Q: The target is the Fe-S cluster assembly iron-binding protein IscA from Lentzea: MLEISSAAASAIDDLTGAGERAGLRIQITAETDAGAALSAAVTEQSGPDDQLIRASTGAKVFIEPAAALYLTDKVLDVRKDVDGKVQFTFHGKV

The starting nanobody, numbered sequentially along its chain, is: DVQLQASGGGSVQAGGSLRLSCVASQNVESLYFMGWYRQVPGSQRERVALILGDITSYAGSVEGRFTISRDNAKNSIYLQMNNLKPEDSAVYYCRAKDDGSYWGQGTQVTVSS

Predicted complex (target, then binder):
């Protein structure tokens, strides 16, 4: 199951304004032999078969079923990329 | 610490446009997020528009009329406000967050009918 860091939960709460149905939706944008490209967007409308994960703060993450395969052992976090730009990221857990 | 300088407020008639600017003392892309909040007297500050990485978010009451943008070369974010309504009248604050939360002074927007 995807874990949500405290930083990511706080960012989602800020972005959604704590709306009852609002959350961050994760979906696949491309699949290749090498893996999957994922995207994230703020939404008030989950897909019909999305997984719902709630952080301890109440922040919601909706995961498209196809994306869930790639996220089972990951942490959703907020980190700087190589250019110093702050982004939502996925990284492994122990 | 992040220092923020907001500007661009003013008075306009309903249907008009304004563009708010906020200059940050450091690279705006490196901040956790930046955005705009607004406050009328007697109310809490409310979210208007936020930007984090490539994700933007808007309050429902302004979606389709307001646009947040970022100019990394000028260490600035902007709020383009179109089709302004009297209920948009407020003091607008820019906010930056990284480890803490930092606020600009605020800029008054007044929309008359």
């Amino acid at each position: 199951m995807l874990e949500i860091s405290s930083a990511a939960a706080s960012a989602i709460d800020d972005l959604t304004g704590a709306g009852e149905r609002a959350g961050l939706r994760i979906q696949i944008t491309a699949e290749t032999d090498a893996g999957a490209a994922l995207s994230a967007a703020v939404t008030e409308q989950s897909g019909p078969d999305d997984q719902l994960i709630r952080a301890s703060t109440g922040a919601k993450v909706f995961i498209e079923p196809a994306a869930a395969l790639y996220l089972t052992d990951k942490v959703l976090d907020v980190r700087k990329d190589v250019d110093g730009k702050v982004q939502f990221t996925f990284h492994g857990k122990v | 610490d992040v220092q923020l300088q907001a500007s661009g407020g003013g008075s306009v008639q309903a249907g008009g446009s304004l563009r708010l600017s906020c200059v940050a003392s450091q690279n705006v892309e490196s901040l956790y997020f930046m955005g705009w909040y607004r406050q009328v007297p007697g109310s809490q500050r409310e979210r208007v528009a936020l930007i984090l990485g490539d994700i933007t978010s808007y309050a429902g009451s302004v979606e389709g009329r307001f646009t947040i943008s970022r100019d990394n070369a000028k260490n600035s974010i902007y709020l383009q406000m179109n089709n302004l309504k009297p209920e948009d009248s407020a003091v607008y604050y820019c906010r930056a967050k990284d480890d803490g939360s930092y606020w600009g002074q605020g800029t008054q927007v007044t929309v008359s009918s």

A: All structures and binding effects here are computed predictions, not laboratory measurements.

Q: The nanobody's Ile55, in CDR2, rests against target Ala40 and Phe88. What does Ile55→Val do to predicted affinity?

A: Raises it, making this the running best. Valine keeps both contacts with one carbon fewer. The contacts alone don't explain the gain, but a smaller branched side chain may fit this hydrophobic spot more easily.

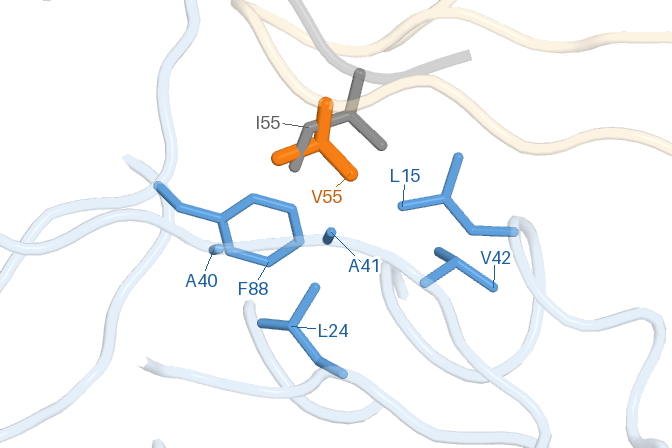
Ile55→Val near target Leu15, Leu24, Ala40 and Phe88, with the old side chain gray, the new one orange and target residues blue. Each close-up shows one of several predicted models, with close polar atoms joined by dashes; the text follows the consensus of the predictions, so the two can differ.

Q: Gly53, also in CDR2, grazes target Lys85, Val86 and Gln87. Give me a call on Gly53→Met: keep, cut, or indifferent?

A: Cut; predicted binding worsens sharply, with no reliable placement of the nanobody. Glycine lets a backbone approach a target strand closely, and there may be no room for methionine.

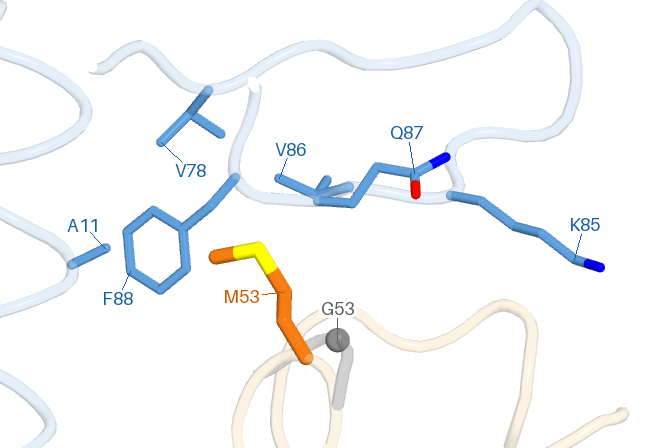
Gly53→Met near target Val78, Val86, Gln87 and Phe88.

Q: Tyr32 in CDR1 hydrogen-bonds to the backbone of target Ala7 and Ala11 and lies against Ala11 and Val78. Ser57 in CDR2 hydrogen-bonds to the target's Leu15 backbone and touches Leu15 and Val42. For Tyr32→Glu with Ser57→Arg, which way does predicted binding move?

A: Steeply downward, and the modelled arrangement becomes uncertain. Both mutations bring charge to largely nonpolar surroundings, but their effects can't be separated.

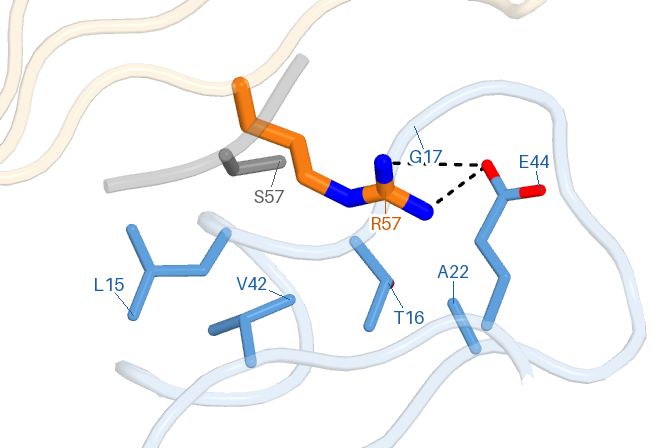
Ser57→Arg near target Leu15, Thr16, Val42 and Glu44.

Q: Val55 sits against target Ala40 and Phe88. What does Val55→Leu do to predicted affinity?

A: Lowers it greatly, leaving no dependable model of the complex. Leucine branches farther from the backbone than valine or isoleucine, so shape probably matters here as well as hydrophobicity.

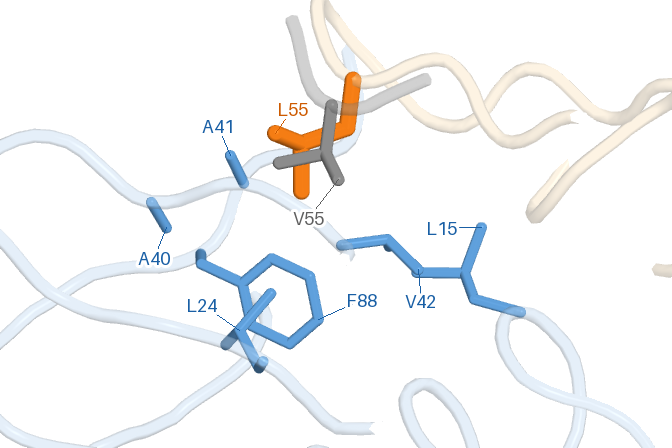
Val55→Leu near target Leu24, Ala40 and Phe88.

Q: Leu31 in CDR1 brushes target Val86, while Leu52 in CDR2 contacts target Leu15, Gln87 and Phe88. Keep or cut Leu31→Ile with Leu52→Ile?

A: Keep; predicted binding improves, and both join Val55 in the running best. Ile31 still only brushes Val86, while Ile52 trades Gln87 for target Ala11 and retains Leu15 and Phe88. Tyr32 gains a hydrogen bond to target Asp14, and Val55 now also reaches target Leu15 and Leu24. The nanobody seems to settle more snugly between the target's helix and strands, though neither mutation can take sole credit.

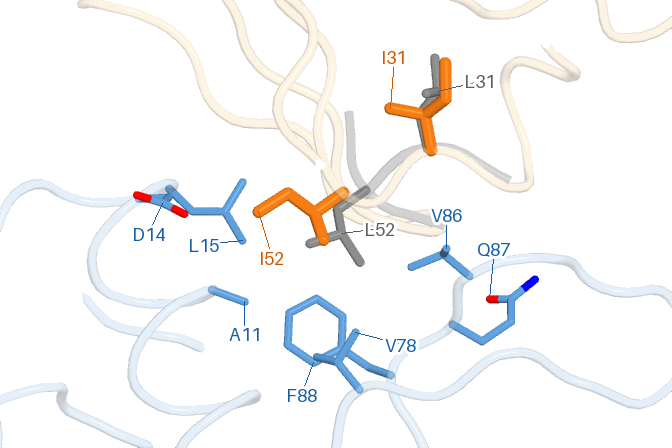
Leu31→Ile and Leu52→Ile near target Ala11, Leu15, Val86 and Phe88.

Q: Gly53 skims target Val86 and Gln87, and Val55 nestles among target Leu15, Leu24, Ala40 and Phe88. In which direction do Gly53→Val and Val55→Ile together move predicted binding?

A: Far downward. Val53 meets target Val78, Val86, Gln87 and Phe88, and Ile52 picks up target Asp14. However, Ile55 loses Leu24, Leu50 loses Leu15, and Tyr32 loses Val78 and its hydrogen bond to the Ala11 backbone. The added bulk may buy local contacts at the cost of shifting the rest of the interface.

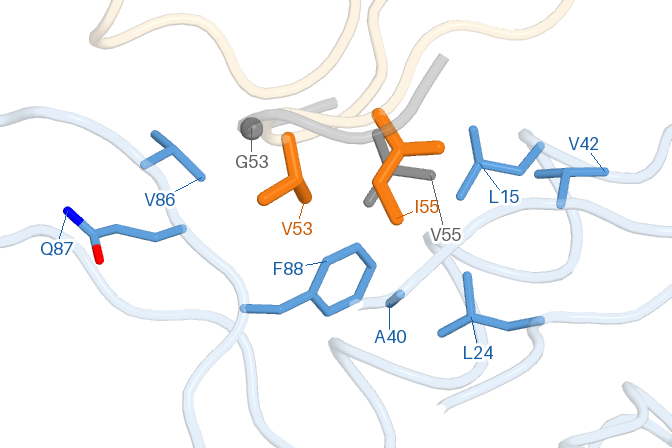
Gly53→Val and Val55→Ile near target Leu15, Leu24, Val86 and Phe88.

Q: Beside Val55 and its four hydrophobic partners, Thr56 lightly touches target Leu15 and Val42. What do Val55→Ile and Thr56→Val do to predicted affinity?

A: Lower it heavily, and no clear binding mode emerges. Valine resembles threonine in shape but lacks the hydroxyl, which might help support CDR2. Crowding at position 55 could also contribute.

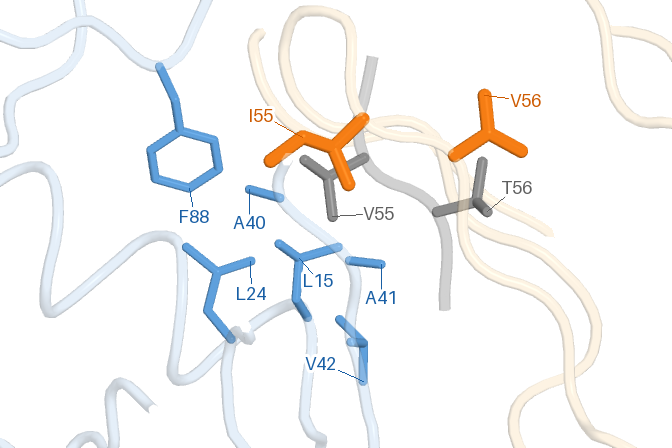
Val55→Ile and Thr56→Val near target Leu15, Ala40, Val42 and Phe88.

Q: Give me a call on Val55→Ile alone, at that same cluster of target Leu15, Leu24, Ala40 and Phe88.

A: Cut; predicted binding worsens. Isoleucine touches all four, so any strain from its extra carbon is an inference. The drop is milder than in the previous two steps, suggesting that Gly53→Val and Thr56→Val each added a cost.

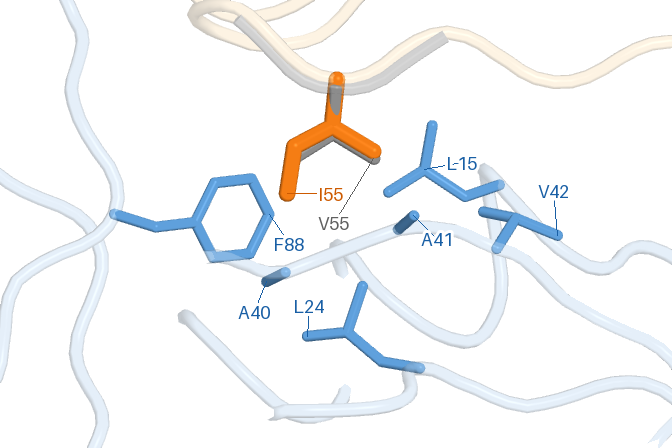
Val55→Ile near target Leu15, Leu24, Ala40 and Phe88.

Q: Leu50 in CDR2 leans on target Leu15, and Lys97 in CDR3 just reaches target Asp14. Which way does predicted binding go with Leu50→Ile and Lys97→His?

A: Strongly downward, with the nanobody's position left in doubt. Histidine is shorter than lysine and mostly uncharged, so it is probably a poorer partner for aspartate. Isoleucine's different branching could matter too.

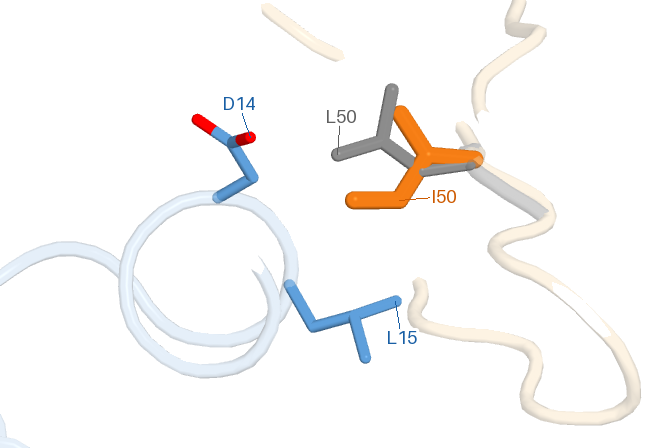
Leu50→Ile, overlaid on the earlier design's pose, near target Asp14 and Leu15.

Q: Tyr32 hydrogen-bonds to target Asp14 and the Ala11 backbone while touching Ala11 and Val78. Val55 occupies its hydrophobic pocket. What do Tyr32→Arg and Val55→Ile do to predicted affinity?

A: Lower it greatly, and the modelled complex is unreliable. Ile55 alone cost less, so arginine probably adds to the loss, perhaps because it can't reproduce the ring's fit.

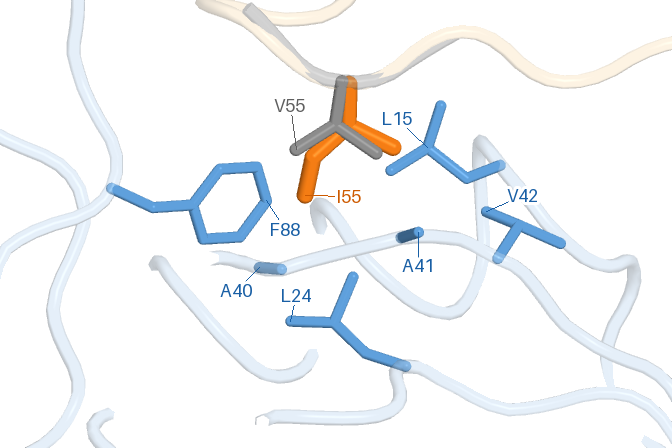
Val55→Ile, overlaid on the earlier design's pose, near target Leu15, Leu24, Ala40 and Phe88.

Q: Starting from those same contacts, is Tyr32→Val with Val55→Tyr a keep, a cut, or indifferent?

A: Cut; predicted binding is far weaker, with no settled orientation. Valine can't make tyrosine's side-chain hydrogen bonds, and a ring at 55 probably overfills the pocket. Either could be enough.

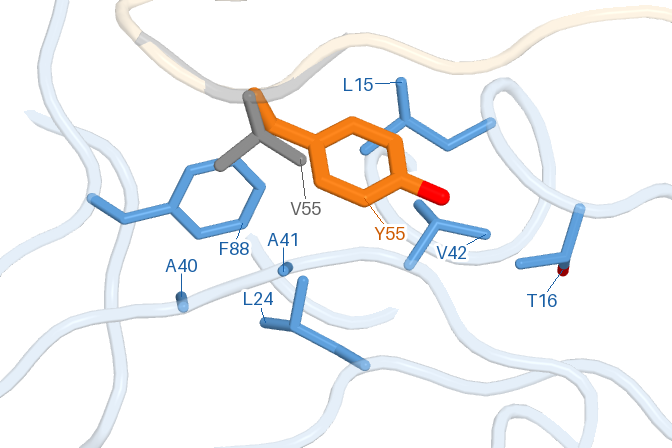
Val55→Tyr, overlaid on the earlier design's pose, near target Leu15, Leu24, Ala40 and Phe88.

Q: With Ile31 and Ile52 in place, Val55 touches target Leu15 and Leu24 as well as Ala40 and Phe88. Which way does Val55→Leu move predicted binding in this setting?

A: Sharply downward, again without a trustworthy placement. Leucine fares poorly in both backgrounds, which supports a preference for a compact side chain branched near the backbone.

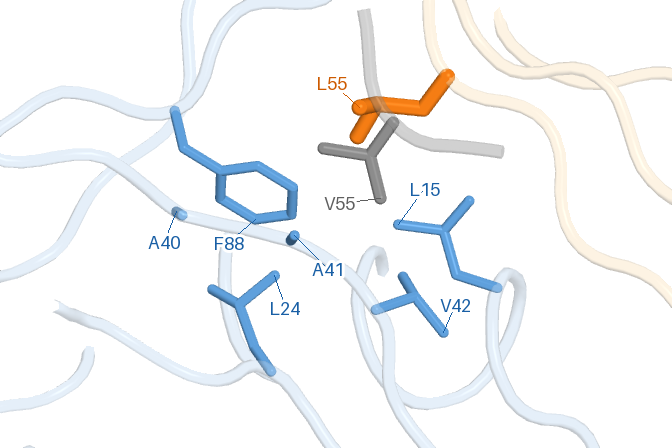
Val55→Leu near target Leu15, Leu24, Ala40 and Phe88.

Q: Asp54 in CDR2 makes only glancing contact with target Gln87. What does Asp54→Ser do to predicted affinity?

A: Lowers it. Serine has no lasting contact with the target, although the nanobody's Ser30 gains a hydrogen bond to the backbone of target Gly84. These contacts hardly explain the loss. Aspartate may shape the CDR2 turn or attract target Lys85, its salt-bridge partner in the starting design.

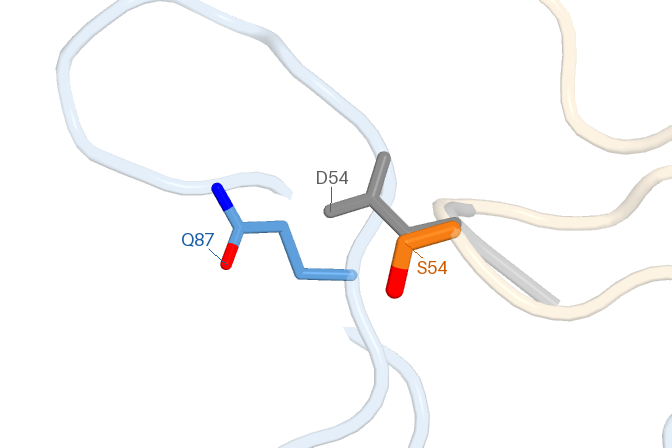
Asp54→Ser near target Gln87.

Q: Tyr32 engages target Ala11, Asp14 and Val78, and Ile52 presses against target Ala11, Leu15 and Phe88. What is the call on Tyr32→Arg with Ile52→Leu?

A: Cut; predicted binding worsens greatly, and the docking is uncertain. Leucine at 52 allowed a well-defined interface earlier, so arginine is the likelier cause, though this step doesn't isolate it.

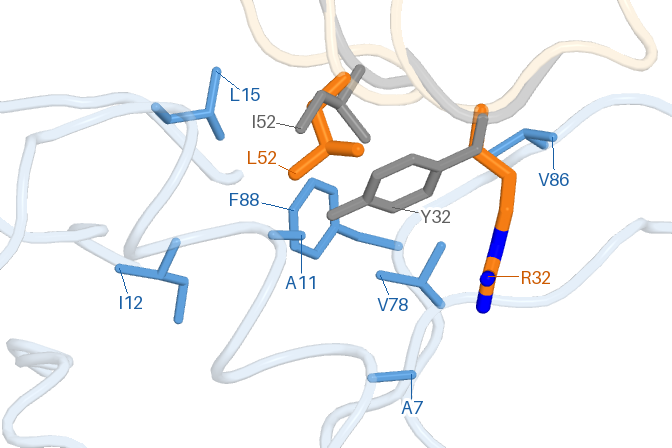
Tyr32→Arg and Ile52→Leu, overlaid on the earlier design's pose, near target Ala11, Leu15, Val78 and Phe88.

Q: Gly53 lies in light contact with target Val86 and Gln87. For Gly53→Glu, what is the direction of any predicted change in binding?

A: Steeply downward, with no convincing bound arrangement. Charged glutamate fares like nonpolar methionine, which points to limited space or a backbone shape that needs glycine.

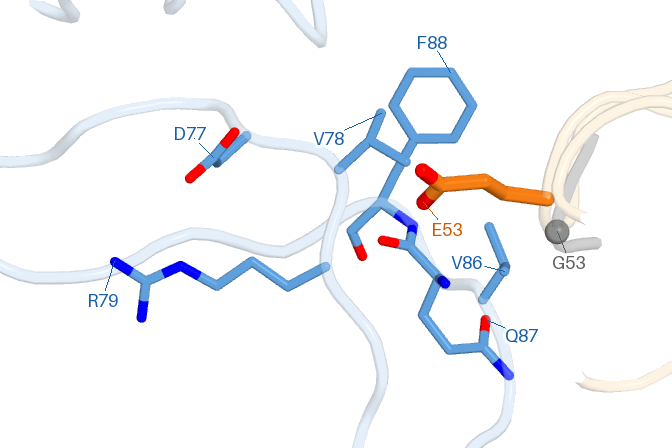
Gly53→Glu, overlaid on the earlier design's pose, near target Val78, Val86, Gln87 and Phe88.

Q: Tyr32 has its hydrogen bonds to target Ala11 and Asp14 and its contact with Val78. What does Tyr32→Arg alone do to predicted affinity?

A: Lowers it drastically, and the nanobody can't be placed with confidence. This mutation is therefore enough for a loss like those of both pairs containing it. A chance to pair with Asp14 apparently doesn't replace a flat ring that combines nonpolar packing with a hydrogen-bonding tip.

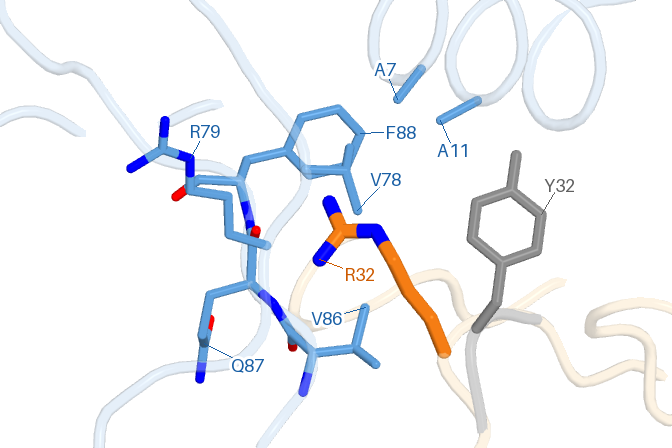
Tyr32→Arg, overlaid on the earlier design's pose, near target Ala7, Ala11, Val78 and Phe88.

Q: Phe33 in CDR1 rests against target Asp14. Keep, cut, or indifferent on Phe33→Leu?

A: Keep; predicted binding improves greatly, and Leu33 enters the running best. Leucine touches the same Asp14, so the contacts don't account for the gain. A smaller side chain may let the target's helix sit closer, or leave Lys97 more room to reach Asp14.

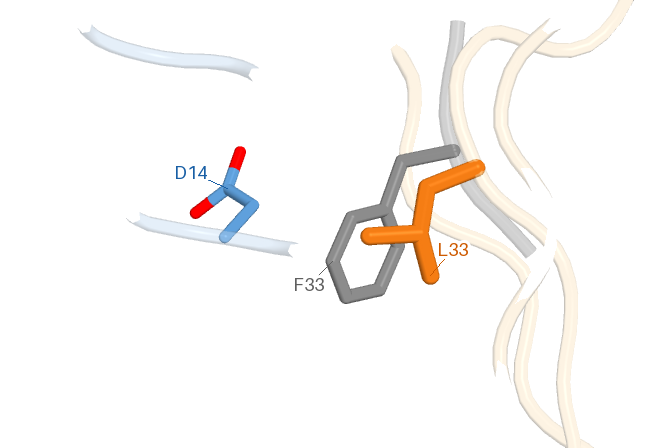
Phe33→Leu near target Asp14.

Q: Leu33 now meets target Asp14, and Gly53 still grazes target Val86 and Gln87. Which way do Leu33→Ile and Gly53→Asp move predicted binding?

A: Far downward, with the complex poorly defined. Aspartate is the natural suspect, given the other replacements of Gly53, so this says little about isoleucine at 33.

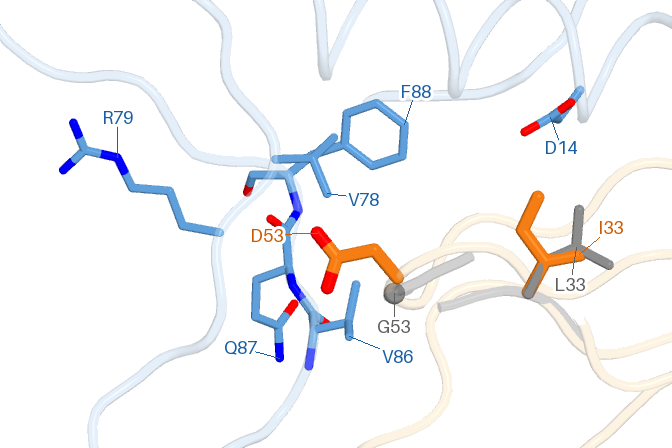
Leu33→Ile and Gly53→Asp, overlaid on the earlier design's pose, near target Asp14, Val86, Gln87 and Phe88.

Q: Leu50 lies against target Leu15. What does Leu50→Phe do to predicted affinity?

A: Nothing meaningful; it holds about steady, and the running best keeps leucine. Phenylalanine only skims Leu15, while the nanobody's Arg47 gains hydrogen bonds to the backbone of target Asp14 and Leu15 and a contact with Gly17. The gains and the weakened packing may offset each other.

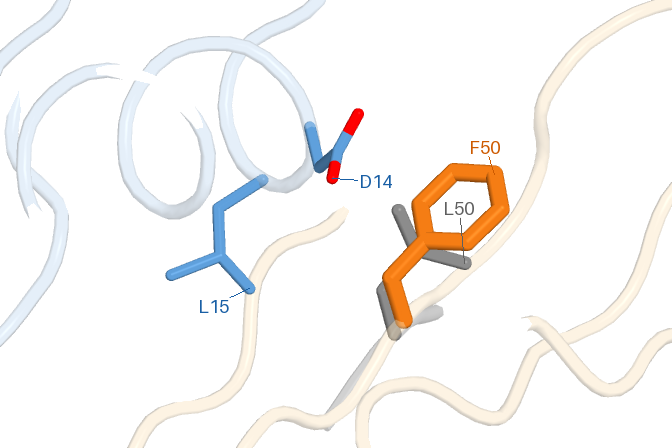
Leu50→Phe near target Asp14 and Leu15.

Q: Which design is best overall?

A: The one carrying Leu31→Ile, Phe33→Leu, Leu52→Ile and Ile55→Val. It is predicted to bind far better than the start, with a confidently modelled interface.

Its sequence is: DVQLQASGGGSVQAGGSLRLSCVASQNVESIYLMGWYRQVPGSQRERVALIIGDVTSYAGSVEGRFTISRDNAKNSIYLQMNNLKPEDSAVYYCRAKDDGSYWGQGTQVTVSS

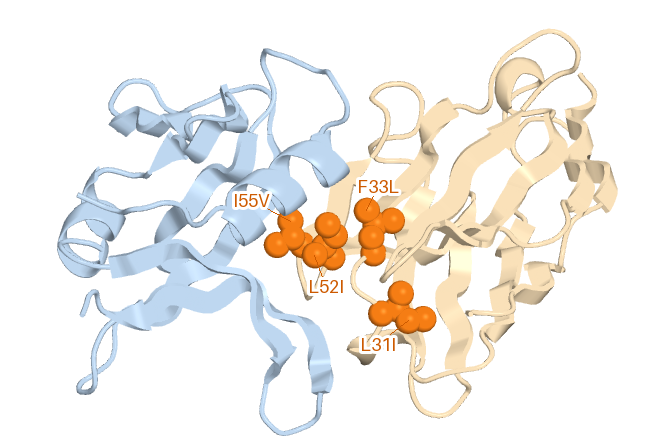
The whole final complex, with the target pale blue, the nanobody pale orange and side chains that differ from the start as orange spheres.

Q: What does this target want from a binder?

A: The predictions favor compact hydrophobic side chains between the target's helix and strands. The nanobody's Ile52 covers target Ala11, Leu15 and Phe88, Val55 fits among Leu15, Leu24, Ala40 and Phe88, and Leu50 adds to the packing around Leu15. At position 55, valine does better than isoleucine and far better than leucine.

Along the helix, they favor tyrosine at 32, hydrogen-bonding to target Asp14 and the Ala11 backbone, and leucine over phenylalanine at 33. The best model also has Lys97 forming a salt bridge with target Asp14 and Ser57 hydrogen-bonding to the Leu15 backbone. On the strand side, the nanobody's Glu29 pairs with target Lys85 and makes a backbone hydrogen bond with Val86.

Light contact doesn't make a position free to change, since the predictions also favor keeping Gly53 and Asp54. They argue against any side chain at 53, extra bulk at 55, and swapping the ring at 32 for a charged group.